Designing a minibinder against a bacterial Nudix hydrolase domain-containing protein

Our target was a bacterial Nudix hydrolase domain-containing protein, or possibly one domain of it, with this sequence: MVDFFKYCPMCSTEMVFREESGVKRRVCPGCGFVQYRNPSPAVGMLVLDGNRVLLVKRKFEPFKGLWSIPSGFVEYDEDVRTTAVRELREETGLEVSIDSLAAVESCFDDPRGNAILILYTGVVEGGEMTAADDAVDIGYFALDELPPMAFEAHRKVLSEMADQMPHREG

The starting design was a minibinder of 71 residues: MEKTIDEEYEELIEKLKEYVEYAKKNLSSEEELEEFLEEIKNSGDLDDSKVRALYRYINIEKPEFKYKFFN

A model of the two together, with the target as the first chain:
């Protein structure tokens, strides 16, 4: 399990738990190193065509074969907006420009670790839609008829968007 | 530890799928599901994020068990 250090990476002393302000953390009693567990930043792109959203079918675990908003983890030295555009192109072949910030969601159901998901809306500028990289399939889906979704944060955002569309409920 | 990160991840996924198969065969209510997840959490076998991932996997297979972490 690589989500915590048993031994301090700075001095090799065995780490202990210490509680500060109600939060337990692993700390080194030898040198004072503190291990913080931050969620990973992820970014995705909402590409809408009317009441439909572009989704990709996952090639790998976790949730292989289920659908997700095209997204990826933000690289340490890459601007978040650059990541959003690059991941979309890599997974779908589409070139998009960012329109607006749509949502920021906490993700707690990824076995790789917790994440913060930043979602932008995007406008298609070109390219040819082709499933590639980490996606085995792509398609547009009606917001009220979503396929089996991998992550609850993705499903929640899309469900909320569906609820805001007046013609959908009546 | 001699295991690689990739081997640890594959073991985790296999463990989650085993729990999912158990849940599919043996759980019939949300109350039973909540007890099952609490037992796993209390045993220390999975931390909170992995218990939430397990719940999501189970919810996908049995959608009548509503996913409650965001309700």
């Amino acid at each position: 399990m690589v989500d915590f250090f048993k031994y301090c990476p700075m001095c090799s002393t065995e780490m202990v738990f210490r509680e500060e302000s109600g939060v337990k953390r692993r700390v080194c009693p030898g040198c004072g190193f503190v291990q913080y567990r931050n969620p990973s930043p992820a970014v995705g792109m909402l590409v809408l065509d009317g009441n439909r959203v572009l989704l990709v079918k996952r090639k790998f675990e976790p949730f292989k074969g289920l659908w997700s908003i095209p997204s990826g983890f933000v690289e340490y030295d890459e601007d978040v907006r650059t990541t959003a555009v690059r991941e979309l192109r890599e997974e779908t072949g589409l070139e998009v420009s960012i329109d607006s910030l749509a949502a920021v969601e906490s993700c707690f159901d990824d076995p790789r670790g917790n994440a913060i998901l930043i979602l932008y809306t995007g406008v298609v500028e070109g390219g040819e839609m082709t499933a590639a990289d980490d996606a085995v399939d792509i398609g547009y889906f009606a917001l009220d008829e979503l396929p089996p979704m991998a992550f609850e944060a993705h499903r929640k955002v899309l469900s909320e968007m569906a609820d805001q569309m007046p013609h959908r409920e009546g | 530890m001699e295991k690689t990160i990739d081997e640890e991840y594959e073991e985790l996924i296999e463990k989650l799928k085993e729990y999912v198969e158990y849940a599919k065969k043996n759980l019939s209510s949300e109350e039973e599901l909540e007890e099952f997840l609490e037992e796993i959490k209390n045993s220390g076998d999975l931390d909170d994020s992995k218990v939430r991932a397990l719940y999501r996997y189970i919810n996908i297979e049995k959608p009548e068990f509503k996913y409650k972490f965001f309700n």

Every structure and binding outcome here came from computation, and nothing was measured.

The site consisted mostly of target loops, running from Glu61 to Lys64, Phe108 to Asn114 and Pro148 to Phe151, with Leu66 on a strand and Glu152 and Arg155 on a helix. The binder faced it mainly with its first and third helices. A script chose the edits, and each candidate was built on the running best and compared with it.

We began with binder tyrosine 57 to arginine, which was disfavored by the calculation. From the third helix, the tyrosine had rested on target Phe63 and hydrogen-bonded to that residue's backbone and to target Glu61. With arginine, the binder could not be placed reliably. A positive charge near a glutamate might seem attractive, but a flexible chain was probably a poor substitute for the ring. The starting design remained the running best.

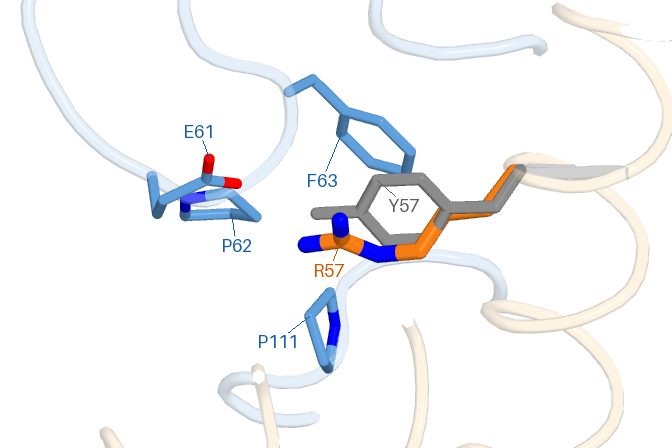
Binder tyrosine 57 to arginine, laid onto the earlier pose, with the old side chain gray, the new one orange and target Glu61, Pro62, Phe63 and Pro111 blue. Here and below, any dashes link polar atoms that lie close in one sampled model; some don't hold up in repeat predictions, and the text doesn't count them.

The next candidate combined tyrosine 9 to leucine with lysine 50 to glutamine, and computed binding went up. In the first helix, leucine lay against target Arg112, as the tyrosine had. In the third, position 50 exchanged a salt bridge to target Asp3 for contact with target Pro111. Binder Arg52 also gained a hydrogen bond to the backbone of target Phe108 and contact with Asp109. A closer fit to that loop may have helped, though neither edit was tested alone. Both were carried forward.

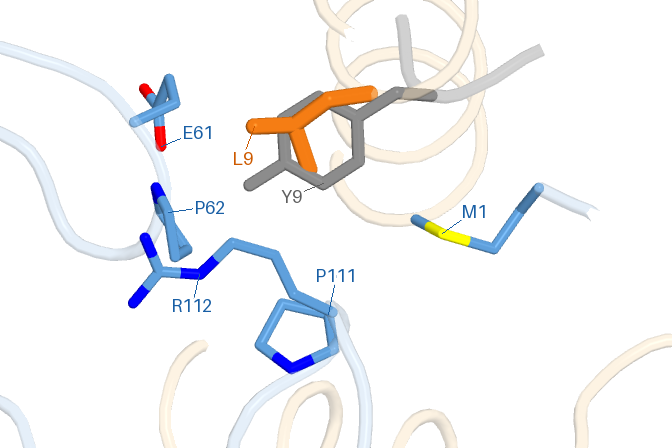
Binder tyrosine 9 to leucine, with target Met1, Glu61, Pro62, Pro111 and Arg112.

Glutamate 35 to lysine, together with asparagine 59 to glutamine, was computed to be favorable. Position 35, in the binder's second helix, had no lasting contact with the target either way, and Gln59, in the third, only grazed target Glu152. Binder Arg56 regained packing against that glutamate, lost in the previous step, but also came near the like charge of target Arg155. These small shifts did not clearly explain the gain. Both edits stayed.

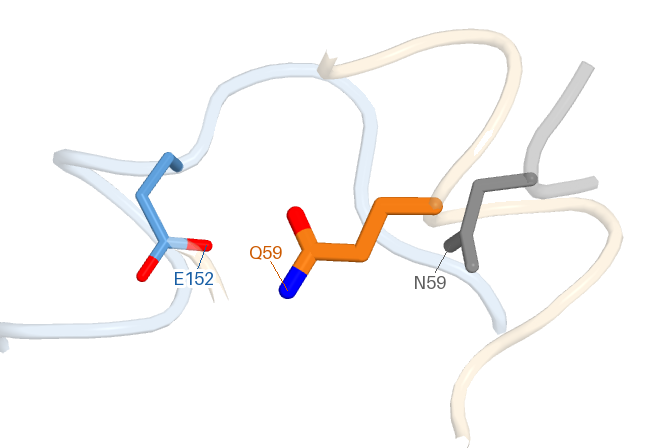
Binder asparagine 59 to glutamine, beside target Glu152.

With isoleucine 60 to valine, computed binding went down. This third-helix isoleucine had spanned target Phe63 and Leu66, whereas valine, one carbon smaller, reached only Leu66. Binder Arg52 also lost its hydrogen bonds to target Asn114 and the Phe108 backbone. The likely lesson was that valine covered this hydrophobic patch less well, and Ile60 was retained.

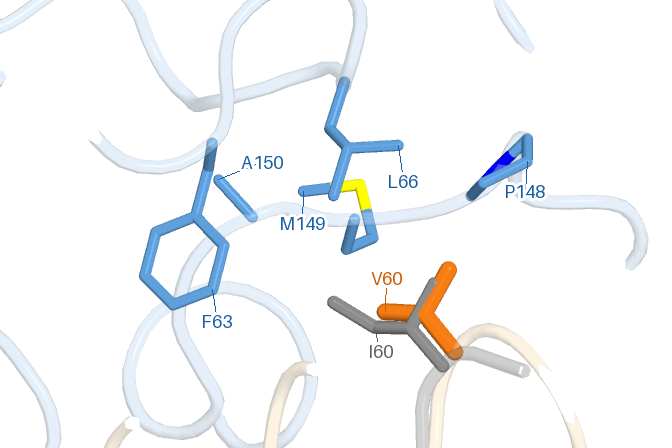
Binder isoleucine 60 to valine, with target Phe63, Leu66 and Pro148 to Ala150.

Then came aspartate 47 to glycine with arginine 56 to tyrosine, a pair computed to be unfavorable. The glycine, in a binder loop, removed a negative charge near target Asp3. In the third helix, Arg56 had formed a salt bridge with target Glu152 and hydrogen bonds to the backbone of Met149 and Ala150. Tyrosine fitted against the same region and kept the Met149 bond, but gave up the other bond and the salt bridge. Losing the positive charge was a plausible cause, although glycine could also have loosened its loop. Neither edit was kept.

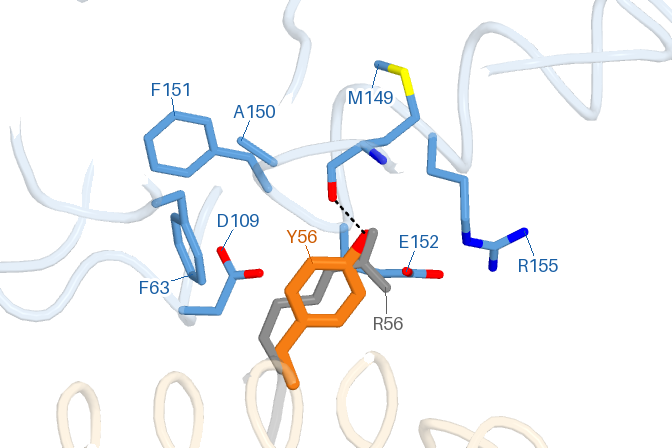
Binder arginine 56 to tyrosine, among target residues including Phe63, Met149, Ala150 and Glu152.

Leucine 12 to valine, in the first helix, was favored by the calculation. Leucine had brushed target Met1 and Pro111, and valine brushed only Pro111. Elsewhere, binder Leu9 settled back against target Arg112, and binder Ser49 gained a hydrogen bond to the backbone of target Asp110. The benefit therefore seemed indirect, perhaps because a smaller side chain let its neighbors sit better against this loop. This became the running best.

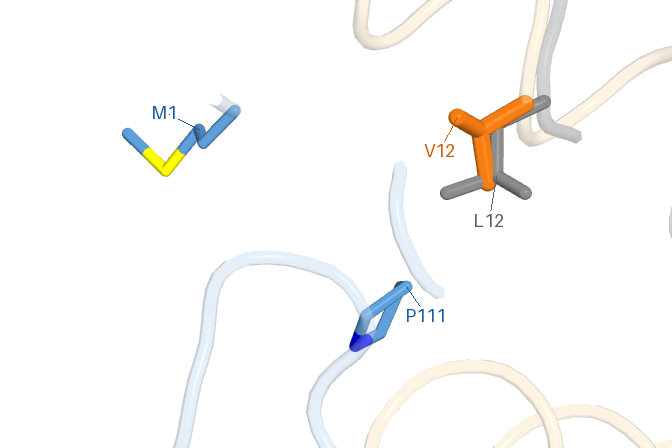
Binder leucine 12 to valine, with target Met1 and Pro111.

Arginine 56 to leucine, paired with isoleucine 60 to arginine, was strongly disfavored by the calculation. No dependable bound arrangement emerged, so we could reason only from the old contacts. Leucine could not supply the salt bridge to target Glu152 or the backbone hydrogen bonds, while arginine brought a charge to the position facing target Phe63 and Leu66. Either mismatch might have been enough, and both edits were dropped.

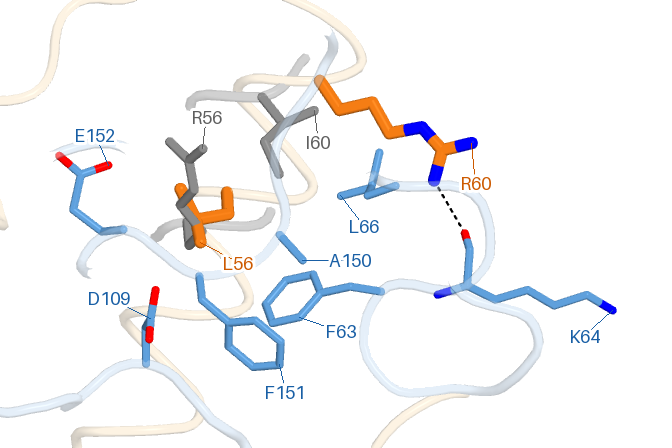
Binder arginine 56 to leucine and isoleucine 60 to arginine, with target residues including Phe63, Leu66, Ala150 and Glu152.

For glutamine 50 to asparagine with tyrosine 57 to arginine, computed binding went down sharply. Binder Gln50 had leaned on target Pro111, and binder Tyr57 on target Phe63, but the edited binder's position was uncertain. Arginine at 57 had already been unfavorable alone, making it the natural suspect, though the shorter side chain at 50 may have contributed. The running best stood.

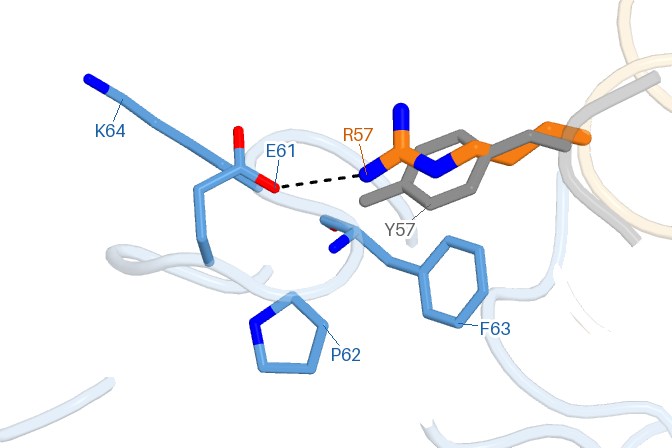
Binder tyrosine 57 to arginine, with target Glu61, Pro62, Phe63 and Lys64.

Leucine 16 to isoleucine with serine 49 to asparagine left computed binding about the same. In the third helix, asparagine kept serine's hydrogen bond to the backbone of target Asp110 and added bonds to target Asn114 and the Phe108 backbone. In the first helix, position 16 lost its faint contact with target Pro111. The edits may have offset each other, or both may have mattered little. A richer set of contacts was no guarantee of a gain, and the pair was set aside.

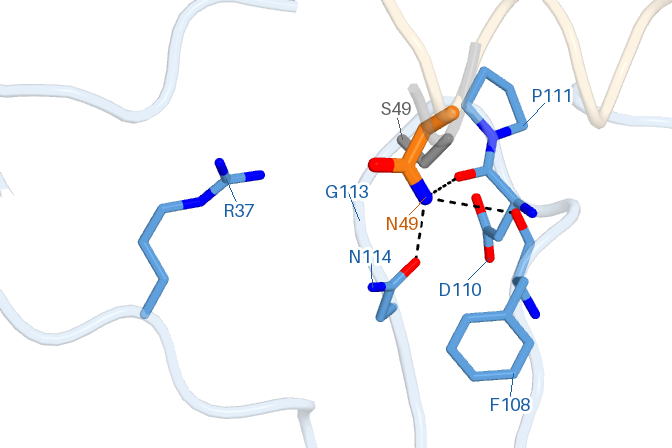
Binder serine 49 to asparagine, with target residues including Phe108, Asp110, Pro111 and Asn114.

In the binder's tail, tyrosine 67 to glutamate with phenylalanine 70 to leucine was computed to be unfavorable. Tyrosine had lain against target Glu152. Glutamate made a salt bridge with target Arg155, but also put its negative charge beside Glu152, and that repulsion, along with the missing ring, may have outweighed the new pairing. Position 70 showed no persistent contact in this comparison, though its edit could not be cleared of blame. Neither went forward.

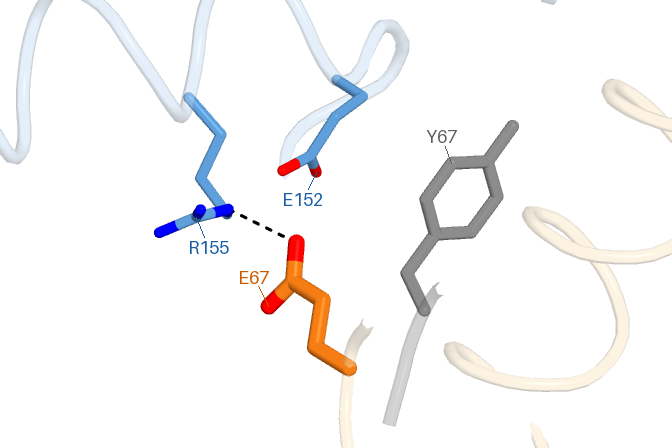
Binder tyrosine 67 to glutamate, with the old binder laid onto the new pose beside target Glu152 and Arg155.

Another candidate joined glutamine 50 to asparagine with alanine 53 to tyrosine, and computed binding went down by a wide margin. Both original third-helix residues had touched target Pro111, and the variant gave no trustworthy model of the complex. A tyrosine ring probably overfilled the space that suited alanine's methyl group. However, asparagine at 50 had now appeared in two strongly disfavored pairs, so it too remained under suspicion. Both edits were discarded.

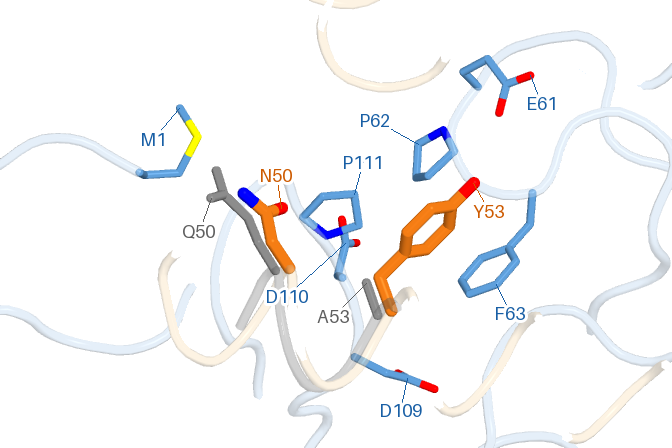
Binder alanine 53 to tyrosine and glutamine 50 to asparagine, with target residues including Phe63, Asp109, Asp110 and Pro111.

The combination of isoleucine 13 to methionine, valine 20 to alanine and serine 49 to asparagine was favored by the calculation. In the first helix, the longer, more flexible methionine kept isoleucine's contacts with target Glu61 and Pro62 and extended to Phe63, while position 20 stayed off the interface. Binder Asn49 held the backbone of target Asp110 and added a hydrogen bond to Asn114. Binder Ala53 now met target Phe63 too, although binder Gln50 left target Pro111 and binder Arg56 lost its bond to target Ala150. Better coverage of Phe63 was a reasonable explanation, especially as Asn49 had brought no net gain in its earlier pairing, but no single edit could claim the credit. All three were carried forward.

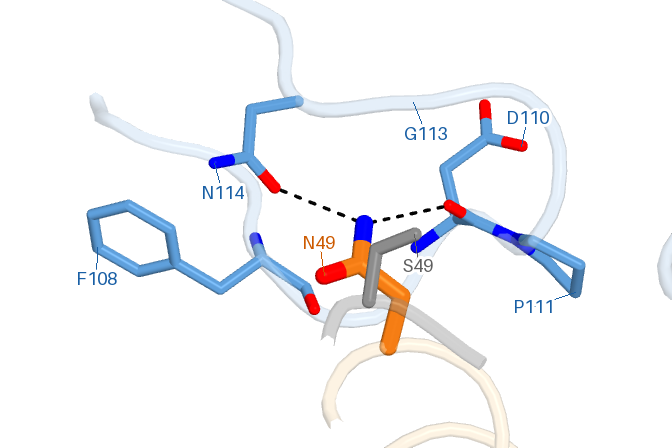
Binder serine 49 to asparagine, with target Phe108, Asp110, Pro111, Gly113 and Asn114.

With lysine 41 to phenylalanine and phenylalanine 69 to lysine, computed binding went up. Neither position, one in the second helix and one in the tail, engaged the target consistently before or after. Binder Asn49 gained a hydrogen bond to the backbone of target Phe108, while binder Phe70 lost contacts with target Asp109 and Glu152. The contacts left this result largely unexplained. The pair joined the running best.

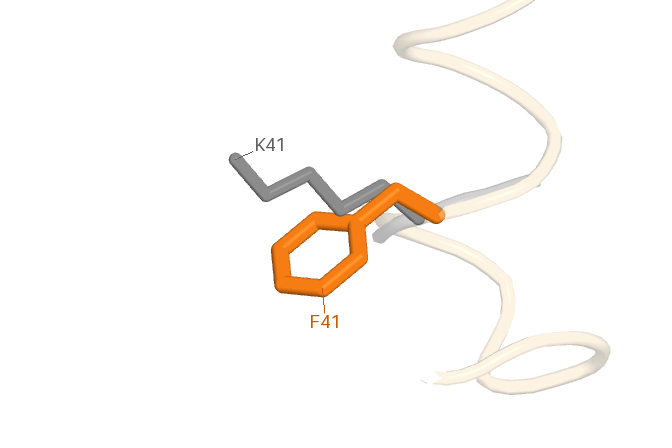
Binder lysine 41 to phenylalanine, with no target residue near enough to be drawn.

Asparagine 49 to serine with arginine 52 to glutamine was disfavored by the calculation. Serine kept the hydrogen bond to the backbone of target Asp110 but lost those to Phe108 and Asn114. Glutamine, a turn further along the third helix, rested on target Phe108 and Asp109 as arginine had. Binder Met13 and Ala53 both slipped off target Phe63. The cost may have come from the thinner hydrogen bonding or from removing a positive charge beside an acidic stretch of loop. Asn49 and Arg52 remained.

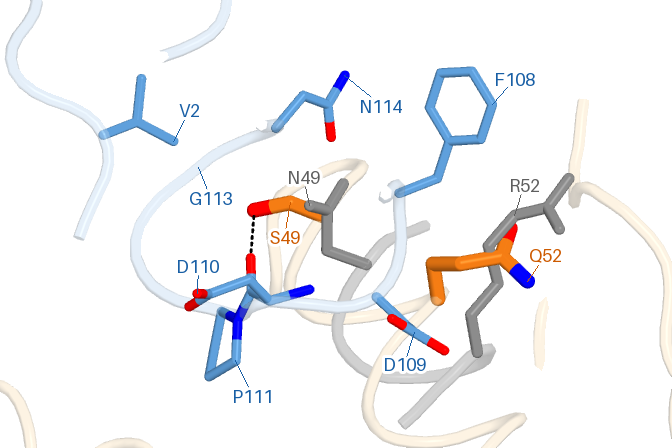
Binder asparagine 49 to serine and arginine 52 to glutamine, with target residues including Phe108, Asp109, Asp110 and Asn114.

After methionine 1 to glycine and lysine 15 to arginine, computed binding was essentially unchanged. Neither the binder's first residue nor this first-helix position held on to the target in either form. Binder Met13 lost touch with target Phe63 at no evident cost, a caution against resting too much on that one contact. The running best stayed as it was.

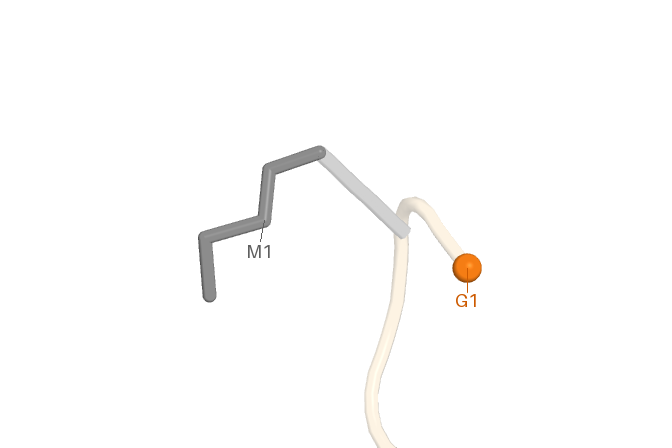
Binder methionine 1 to glycine, with the old binder laid onto the new pose and no target residue near enough to be drawn.

Aspartate 47 to proline with isoleucine 60 to valine was computed to be unfavorable. Loop position 47 made no regular target contact with either side chain. Binder Ile60 by now touched target Leu66 and Pro148, and valine again reached only Leu66. Binder Asn49 lost its bonds to target Phe108 and Asn114, while it and Gln50 bonded to the backbone of target Pro111. The result agreed with the earlier test of valine alone, though proline may have played a part. Neither edit was adopted.

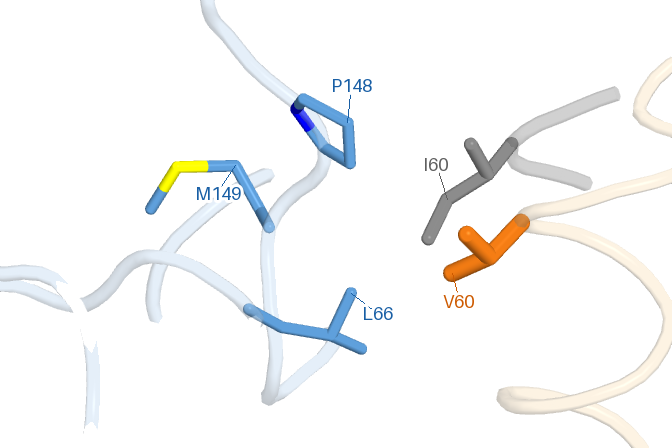
Binder isoleucine 60 to valine, with target Leu66, Pro148 and Met149.

The overall best was therefore the candidate that introduced Phe41 and Lys69, which also carried Leu9, Val12, Met13, Ala20, Lys35, Asn49, Gln50 and Gln59. Its computed binding was far above that of the start, and its interface was predicted with confidence.

Its sequence was: MEKTIDEELEEVMEKLKEYAEYAKKNLSSEEELEKFLEEIFNSGDLDDNQVRALYRYIQIEKPEFKYKKFN

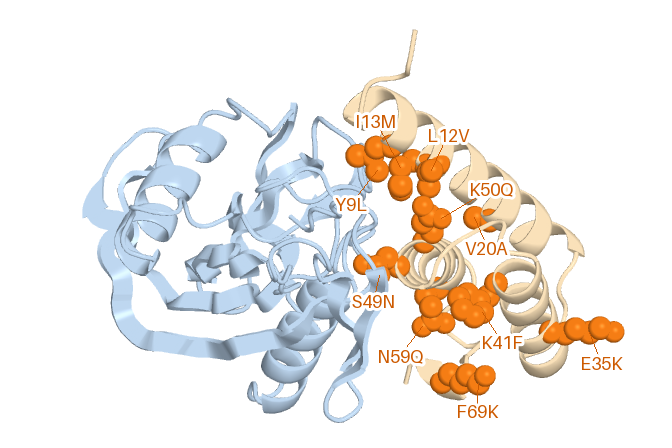
The whole final complex, with the target pale blue, the binder pale orange and side chains that differ from the start as orange spheres.

So what did this target want from a binder? The predictions favored an interface carried by the third helix. At binder position 49, they favored a design with an amide that could hydrogen-bond along the target loop from Phe108 to Asn114, with Arg52 lying beside it and a small Ala53 against target Phe63 and Pro111. Position 56 was best served by arginine, pairing with target Glu152 and bonding to the Met149 backbone. Those preferences came from combined edits. The evidence was more direct for keeping the aromatic Tyr57 over target Phe63, and a hydrophobic side chain with isoleucine's reach at 60, by target Leu66.

In the first helix, the predictions favored nonpolar Leu9 and Met13 against the target loops and a compact Val12, while Lys17, never varied, supplied a salt bridge to target Glu61. They argued against arginine at binder position 57 and valine at 60 and, less certainly, against asparagine at 50, bulk at 53, losing the charge at 52 or 56, arginine at 60 and an acidic side chain beside target Glu152.